Antibody substitutions against a peptidoglycan binding-like domain

The target is a peptidoglycan binding-like domain-containing protein from Alphaproteobacteria, possibly just one domain of it.

Target sequence: MTRLTKPVGQAVQNQPGDARYVQFLLNEWRALRGMEALAVDGIVGPLTNAAIRAFQQAETGLVDGQVDRDGPSIKKLEALHIATIVAHVNPIDPYSIHSGLPPVLGTLTPERMADHYLDELRKAQG

Starting antibody Fv, with heavy (H:) and light (L:) chains each numbered sequentially: VH: EVQLVQSGAEVKKPGESLKISCRGSGYTFTDSFIGWVRQMPGKGLEWMGIIYPGNSGTRYSPSFQGQVTISADKSINTAYLQWSSLKASDTAMYYCARKPTRKQIGELGKDYWGQGTLVTVSS VL: DIQMTQSPSSLSASVGDRVTITCRASQSDYSVVNWYQQKPGKTPKLLIYADFFLGSGVPSRFSGSGSGTDFTLTISSLQPEDFATYYCQQESIFYPSSFGQGTKVEIK

All structures and binding effects here come from computation, not from measurement.

Round 1. H:p.Phe33Trp/L:p.Phe94Tyr is predicted to improve binding over the starting design. In CDR-H1, H:Phe33 rests against target residues Ala87, Asn90 and Pro91 (target residues carry no prefix). Tryptophan covers Pro91 and Ile92 and hydrogen-bonds to the Ala87 backbone, plausibly through the ring NH that phenylalanine lacks. In CDR-L3, L:Tyr94 keeps Pro110 and Met113 but lets go of Pro94. The pair shares the credit and becomes the reference, the best design so far.

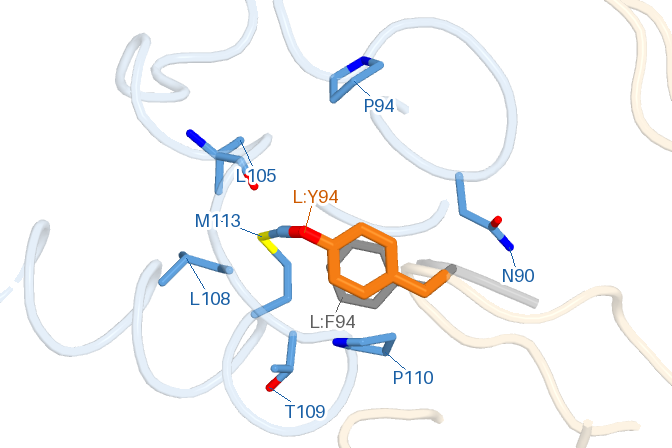
L:p.Phe94Tyr near Pro94, Pro110 and Met113, with the old side chain gray, the new one orange and target residues blue. These views use one predicted model apiece and draw its polar contacts as dashes; some don't hold up in repeat predictions, and the text doesn't count them.

Round 2. With L:p.Glu91Phe/L:p.Ser92Phe, the antibody is predicted to bind far worse. In the reference, L:Glu91 lies against Val86 and L:Ser92 grazes it. The variant has no reliable modelled placement, so crowding by the adjacent rings in CDR-L3 is only a guess. Both are dropped.

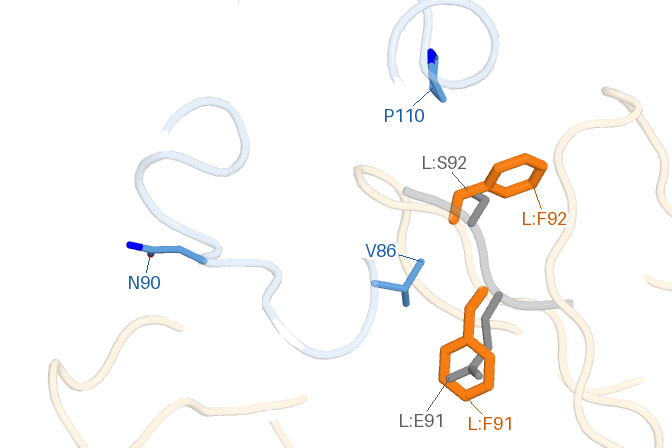
L:p.Glu91Phe/L:p.Ser92Phe near Val86, Asn90 and Pro110.

Round 3. H:p.Asn55Lys/L:p.Phe52Gln is computed to be strongly unfavorable. H:Asn55 in CDR-H2 only brushes Ile92 and Asp93, while L:Phe52 in CDR-L2 lies across Lys76 and Ala79. Glutamine may be a poor cover for that helix surface, but the model cannot place the variant with confidence, and either substitution could be responsible. The reference stands.

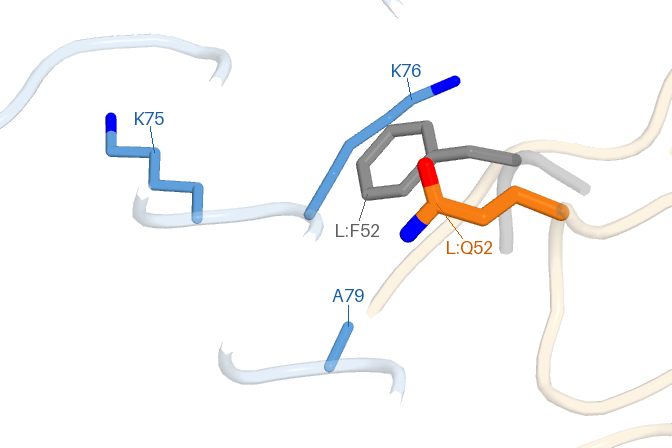
L:p.Phe52Gln beside Lys75, Lys76 and Ala79.

Round 4. L:p.Tyr94Phe/L:p.Tyr95Asn is predicted to impair binding. The restored L:Phe94 keeps Met113 and trades Pro110 for the target's Pro94 and Tyr95. Next door, L:Tyr95 sits against Pro110, whereas asparagine finds no lasting contact. Aromatic rings stack well on proline, so uncovering Pro110 is a plausible cost. Neither substitution is kept.

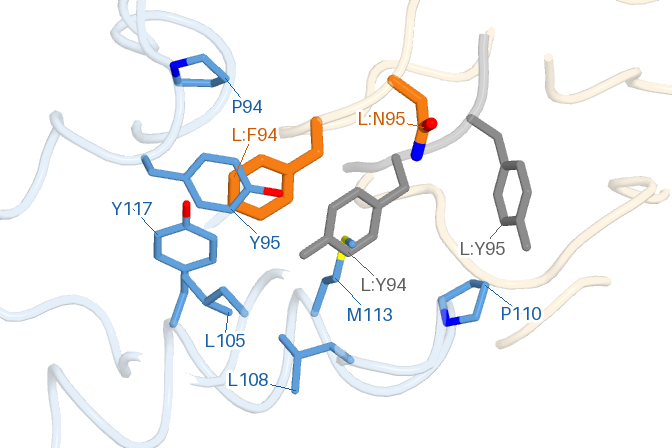
L:p.Tyr94Phe/L:p.Tyr95Asn with the target's Pro94, Tyr95, Pro110 and Met113.

Round 5. H:p.Thr58Val/L:p.Tyr30Asn leaves predicted binding about the same. H:58, in CDR-H2, stays at the fringe near Ile92. In CDR-L1, asparagine preserves L:Tyr30's hydrogen bond to the Glu111 backbone and its contact with Ala114, but gives up packing against Glu111, Arg112 and Asp115, along with the bond to Asp115. Those extras may be worth little, unless the valine compensates. The reference is unchanged.

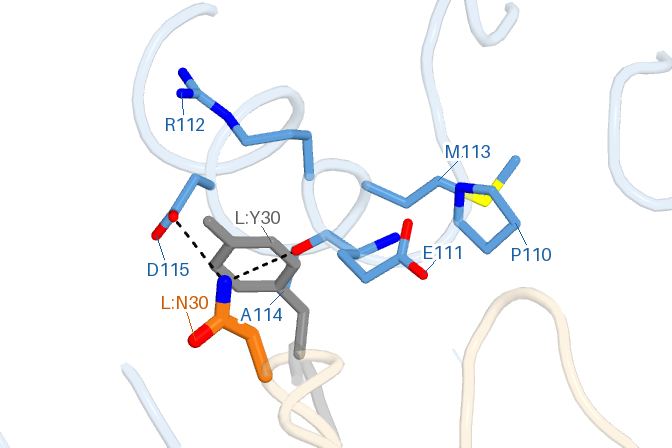
L:p.Tyr30Asn beside Glu111, Arg112, Ala114 and Asp115.

Round 6. H:p.Arg102Ile/L:p.Tyr94Phe is less likely to bind, by the model. H:Arg102 in CDR-H3 spans Thr84 and His88, but the shorter isoleucine reaches only His88, and H:Ile105 loses Glu28. L:Phe94 again shifts away from Pro110. Both setbacks involving this reversal hint that tyrosine suits L:94, though neither isolates it. The pair is discarded.

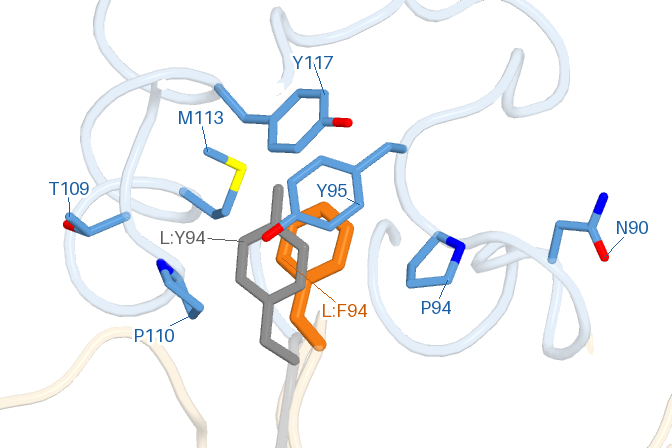
L:p.Tyr94Phe among the target's Pro94, Tyr95, Pro110 and Met113.

Round 7. H:p.Gly106Pro/H:p.Gly109Phe/L:p.Ser31Asn is computed to be favorable. In CDR-H3, H:Gly109 has no stable contact, whereas phenylalanine settles against Leu32, Leu80, Ala83 and Thr84, a largely nonpolar patch suited to a ring. H:Pro106 skims Ala31 and Leu32 as glycine does, and may stiffen the loop. In CDR-L1, L:Ser31 merely grazes Ile82, but asparagine meets Ile82, Val86 and Pro110 and hydrogen-bonds to the Pro110 backbone. Elsewhere, H:Arg59 bonds to the Pro91 backbone and L:Ser28 to Glu111. All three substitutions enter the reference, their separate effects unknown.

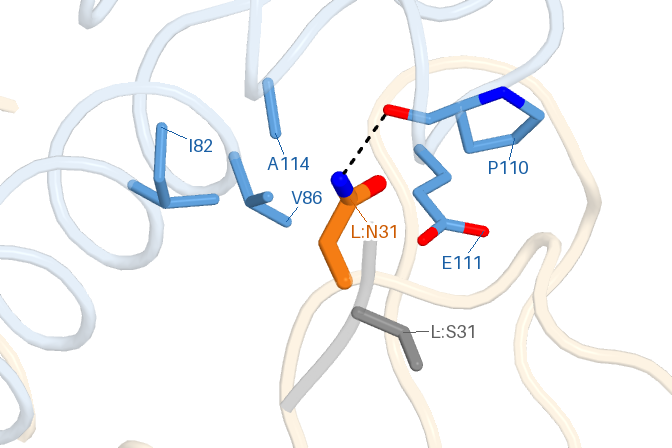
L:p.Ser31Asn near Ile82, Val86 and Pro110.

Round 8. For H:p.Thr101Ser/L:p.Asp29Ile/L:p.Tyr95His, the model predicts much worse binding. H:Thr101 in CDR-H3 leans on His88, while serine only brushes Ala87. L:Asp29 in CDR-L1 contacts Thr109 and Pro110, close to the like-charged Glu111; isoleucine removes the charge but makes no lasting contact here. L:His95 scarcely reaches Pro110, and L:Ser28 loses its bond to Glu111. With contact thinning at every changed site, blame is hard to assign, and the set is dropped.

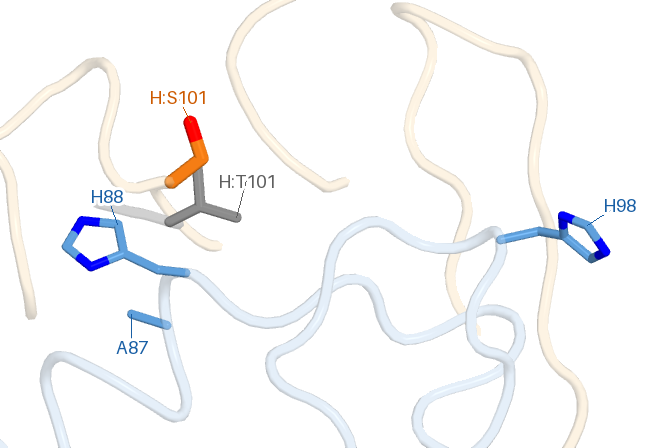
H:p.Thr101Ser near Ala87, His88 and His98.

Round 9. H:p.Thr101Ser alone is predicted to bind worse. Packing against His88 again gives way to a faint touch on Ala87, and the L:Ser28 bond to Glu111 disappears. Threonine's methyl group seems useful in this background, although its loss does not reproduce the full drop of round 8. The reference holds.

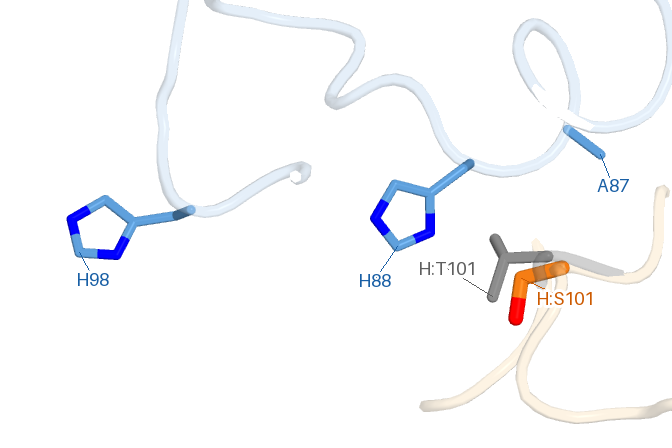
H:p.Thr101Ser beside Ala87 and His88.

Round 10. H:p.Thr101Ser/L:p.Asp51Thr is predicted to improve binding. H:Ser101 retains only a light touch on His88. In CDR-L2, L:Asp51 grazes Ala79, and threonine makes no steady contact at all. L:Ile93 gains Ala114, but H:Arg59 loses its Pro91 bond and L:Asn31 leaves Ile82. Since the serine alone is computed to be unfavorable, L:Thr51 appears to make the difference, by itself or in combination, though the contacts do not explain how. Both join the reference.

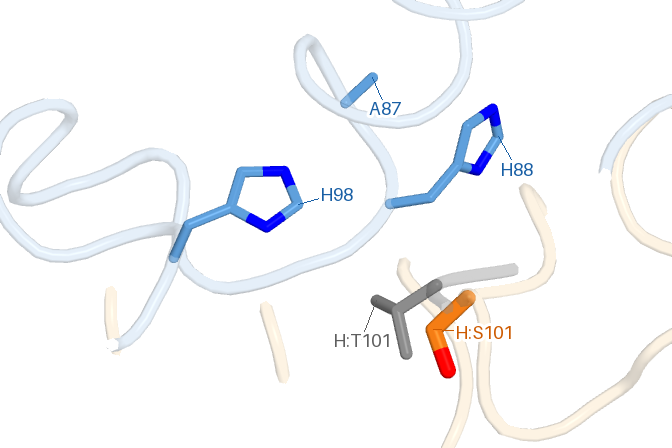
H:p.Thr101Ser with Ala87, His88 and His98.

Round 11. H:p.Leu108His/L:p.Phe52Ile/L:p.Phe53Val is far less likely to bind, by the model. In the reference, H:Leu108 in CDR-H3 contacts Leu32 and Thr84, L:Phe52 covers Lys76 and Ala79, and L:Phe53 nestles among Trp29, Phe55, Glu59, Lys76 and Leu80. No trustworthy pose emerges for the variant. Smaller branched side chains probably cannot fill in for the CDR-L2 rings, and histidine adds polarity beside Leu32. None is retained.

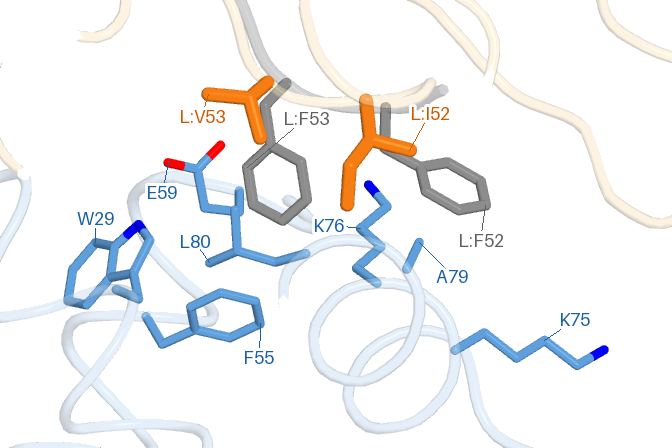
L:p.Phe52Ile/L:p.Phe53Val, with the variant laid onto the reference pose, near Trp29, Phe55, Lys76, Ala79 and Leu80.

Round 12. L:p.Val32Tyr is computed to be unfavorable. This CDR-L1 valine fits against Ile82 and Ala83, whereas tyrosine keeps Ala83 and exchanges Ile82 for Val86. The result suggests that a compact side chain suits this spot on the helix better than a long aromatic one. Valine stays.

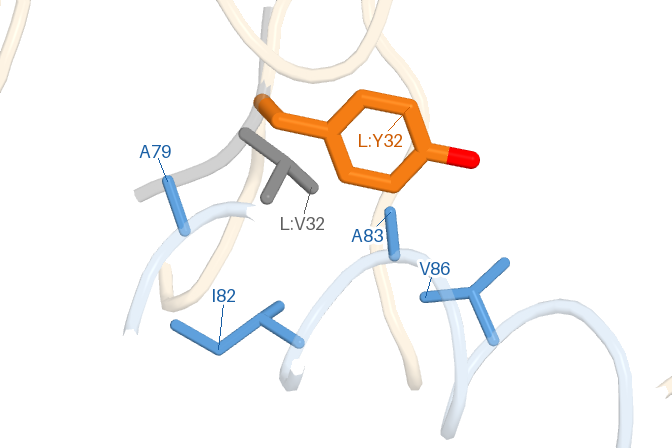
L:p.Val32Tyr beside Ile82, Ala83 and Val86.

Round 13. H:p.Leu108His/L:p.Val32Phe/L:p.Ala50Trp is predicted to impair binding severely. The original residues form close nonpolar contacts: H:Leu108 with Leu32 and Thr84, L:Val32 with Ile82 and Ala83, and L:Ala50 in CDR-L2 with Leu80. The variant's placement is uncertain, but the larger light-chain rings may hold it off the helix, in keeping with round 12. Histidine could also contribute. The reference remains.

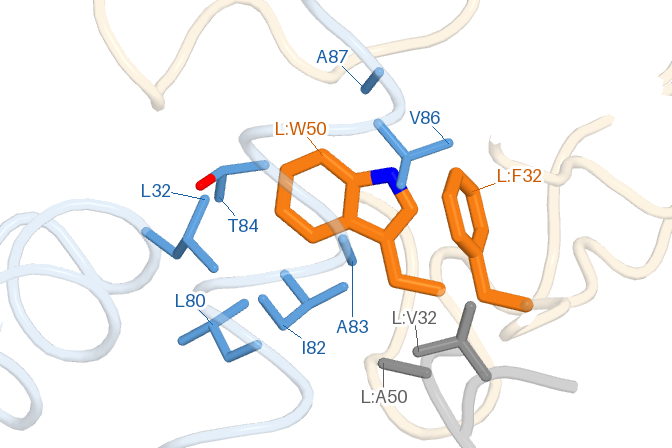
L:p.Val32Phe/L:p.Ala50Trp near Leu80, Ile82, Ala83 and Val86.

Round 14. With H:p.Leu108Pro/L:p.Tyr95Asn, predicted binding is far worse. Proline keeps Leu32 but swaps Thr84 for Arg33, while H:Ile105 loses Ala31 and H:Phe109 loses Ala83, as though CDR-H3 has shifted. L:Asn95 again abandons Pro110, and L:Ile93 slips off Met113. Both sides of the interface seem to loosen, and the pair is set aside.

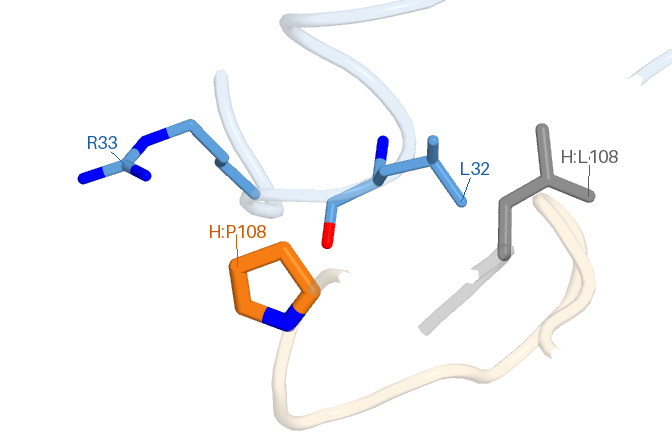
H:p.Leu108Pro near Leu32 and Arg33, with the reference binder laid onto the new pose.

Round 15. H:p.Ser101Gln/H:p.Arg102Gln/H:p.Leu108Glu is computed to be highly unfavorable. H:101 remains peripheral. H:Gln102 does more than the arginine, whose contacts are faint in this reference: it meets Leu32 and hydrogen-bonds to Thr84 and the Glu28 backbone. However, H:Glu108 loses Thr84 and hardly reaches Leu32, and the neighboring contacts with Ala31 and Ala83 vanish again. The new bonds may not repay the cost of putting a charge at a nonpolar site. Nothing carries forward.

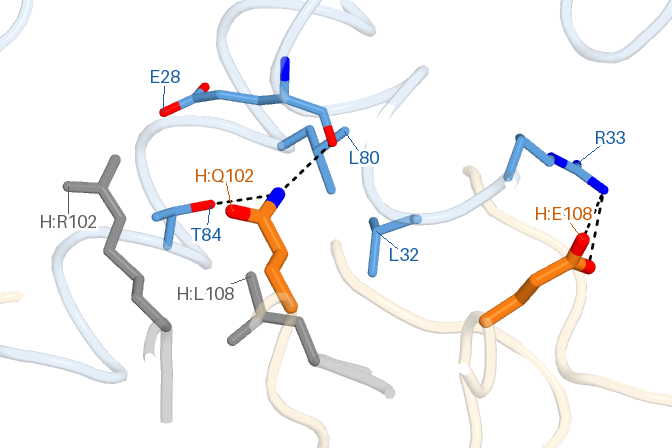
H:p.Arg102Gln/H:p.Leu108Glu near Glu28, Leu32 and Thr84, with the reference binder laid onto the new pose.

Round 16. L:p.Asp29Ile on its own is predicted to bind better. Aspartate lies against Glu111, an awkward pairing of acids, whereas isoleucine rests on Pro110. L:Ile2, L:Gln27 and L:Ser92 also close around that proline, though L:Tyr94 leaves it and L:Ile93 loses Ala114. Less repulsion and more nonpolar cover probably account for the gain. The same isoleucine finds no contact in round 8, so its value seems to depend on the surrounding residues. It is kept.

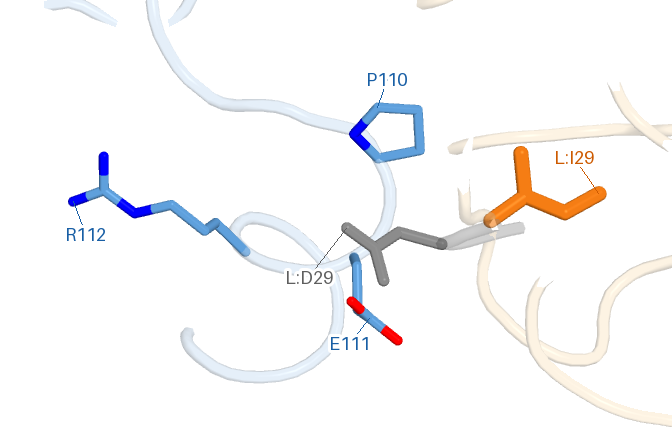
L:p.Asp29Ile beside Pro110, Glu111 and Arg112.

This last reference is the best design overall, with a confidently modelled interface and far better predicted binding than the start. It carries H:p.Phe33Trp/H:p.Thr101Ser/H:p.Gly106Pro/H:p.Gly109Phe and L:p.Asp29Ile/L:p.Ser31Asn/L:p.Asp51Thr/L:p.Phe94Tyr.

Final sequence: VH: EVQLVQSGAEVKKPGESLKISCRGSGYTFTDSWIGWVRQMPGKGLEWMGIIYPGNSGTRYSPSFQGQVTISADKSINTAYLQWSSLKASDTAMYYCARKPSRKQIPELFKDYWGQGTLVTVSS VL: DIQMTQSPSSLSASVGDRVTITCRASQSIYNVVNWYQQKPGKTPKLLIYATFFLGSGVPSRFSGSGSGTDFTLTISSLQPEDFATYYCQQESIYYPSSFGQGTKVEIK

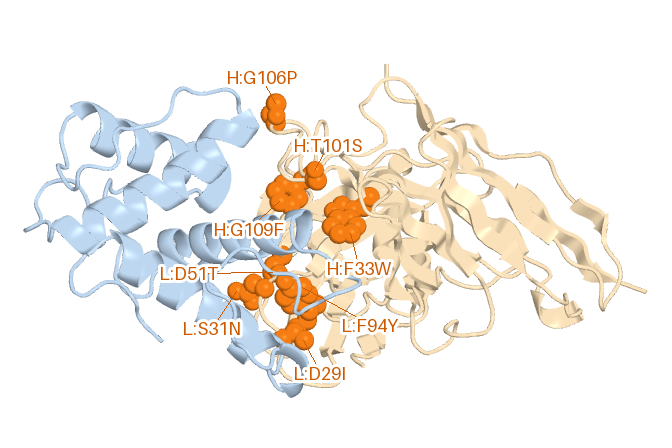
The whole final complex, with the target pale blue, the binder pale orange and side chains that differ from the start as orange spheres.

For this target, the predictions favor broad nonpolar coverage of the helical surface. Leucine at H:108 and phenylalanine at H:109 cover Leu32, Thr84 and their neighbors. Phenylalanines at L:52 and L:53 flank Lys76, with the latter reaching Phe55 and Leu80, and a compact valine at L:32 fits Ile82 and Ala83.

The target's prolines supply further footholds: tryptophan at H:33 meets Pro91, tyrosine at L:94 meets Pro94 and Met113, and isoleucine at L:29 and tyrosine at L:95 enclose Pro110. Hydrogen bonds complete the modelled interface, from H:Arg59 to the Pro91 backbone, H:Arg102 to His88, L:Ser28 to Glu111 and L:Tyr95 to the backbone of the target's Leu108.

The predictions argue against an acid at L:29 beside Glu111 and a bulky ring at L:32. Evidence from combined substitutions, which is less certain, also disfavors polar residues or proline at H:108, replacing the aromatics at L:52, L:53 or L:95, and adding large rings at L:50, L:91 or L:92.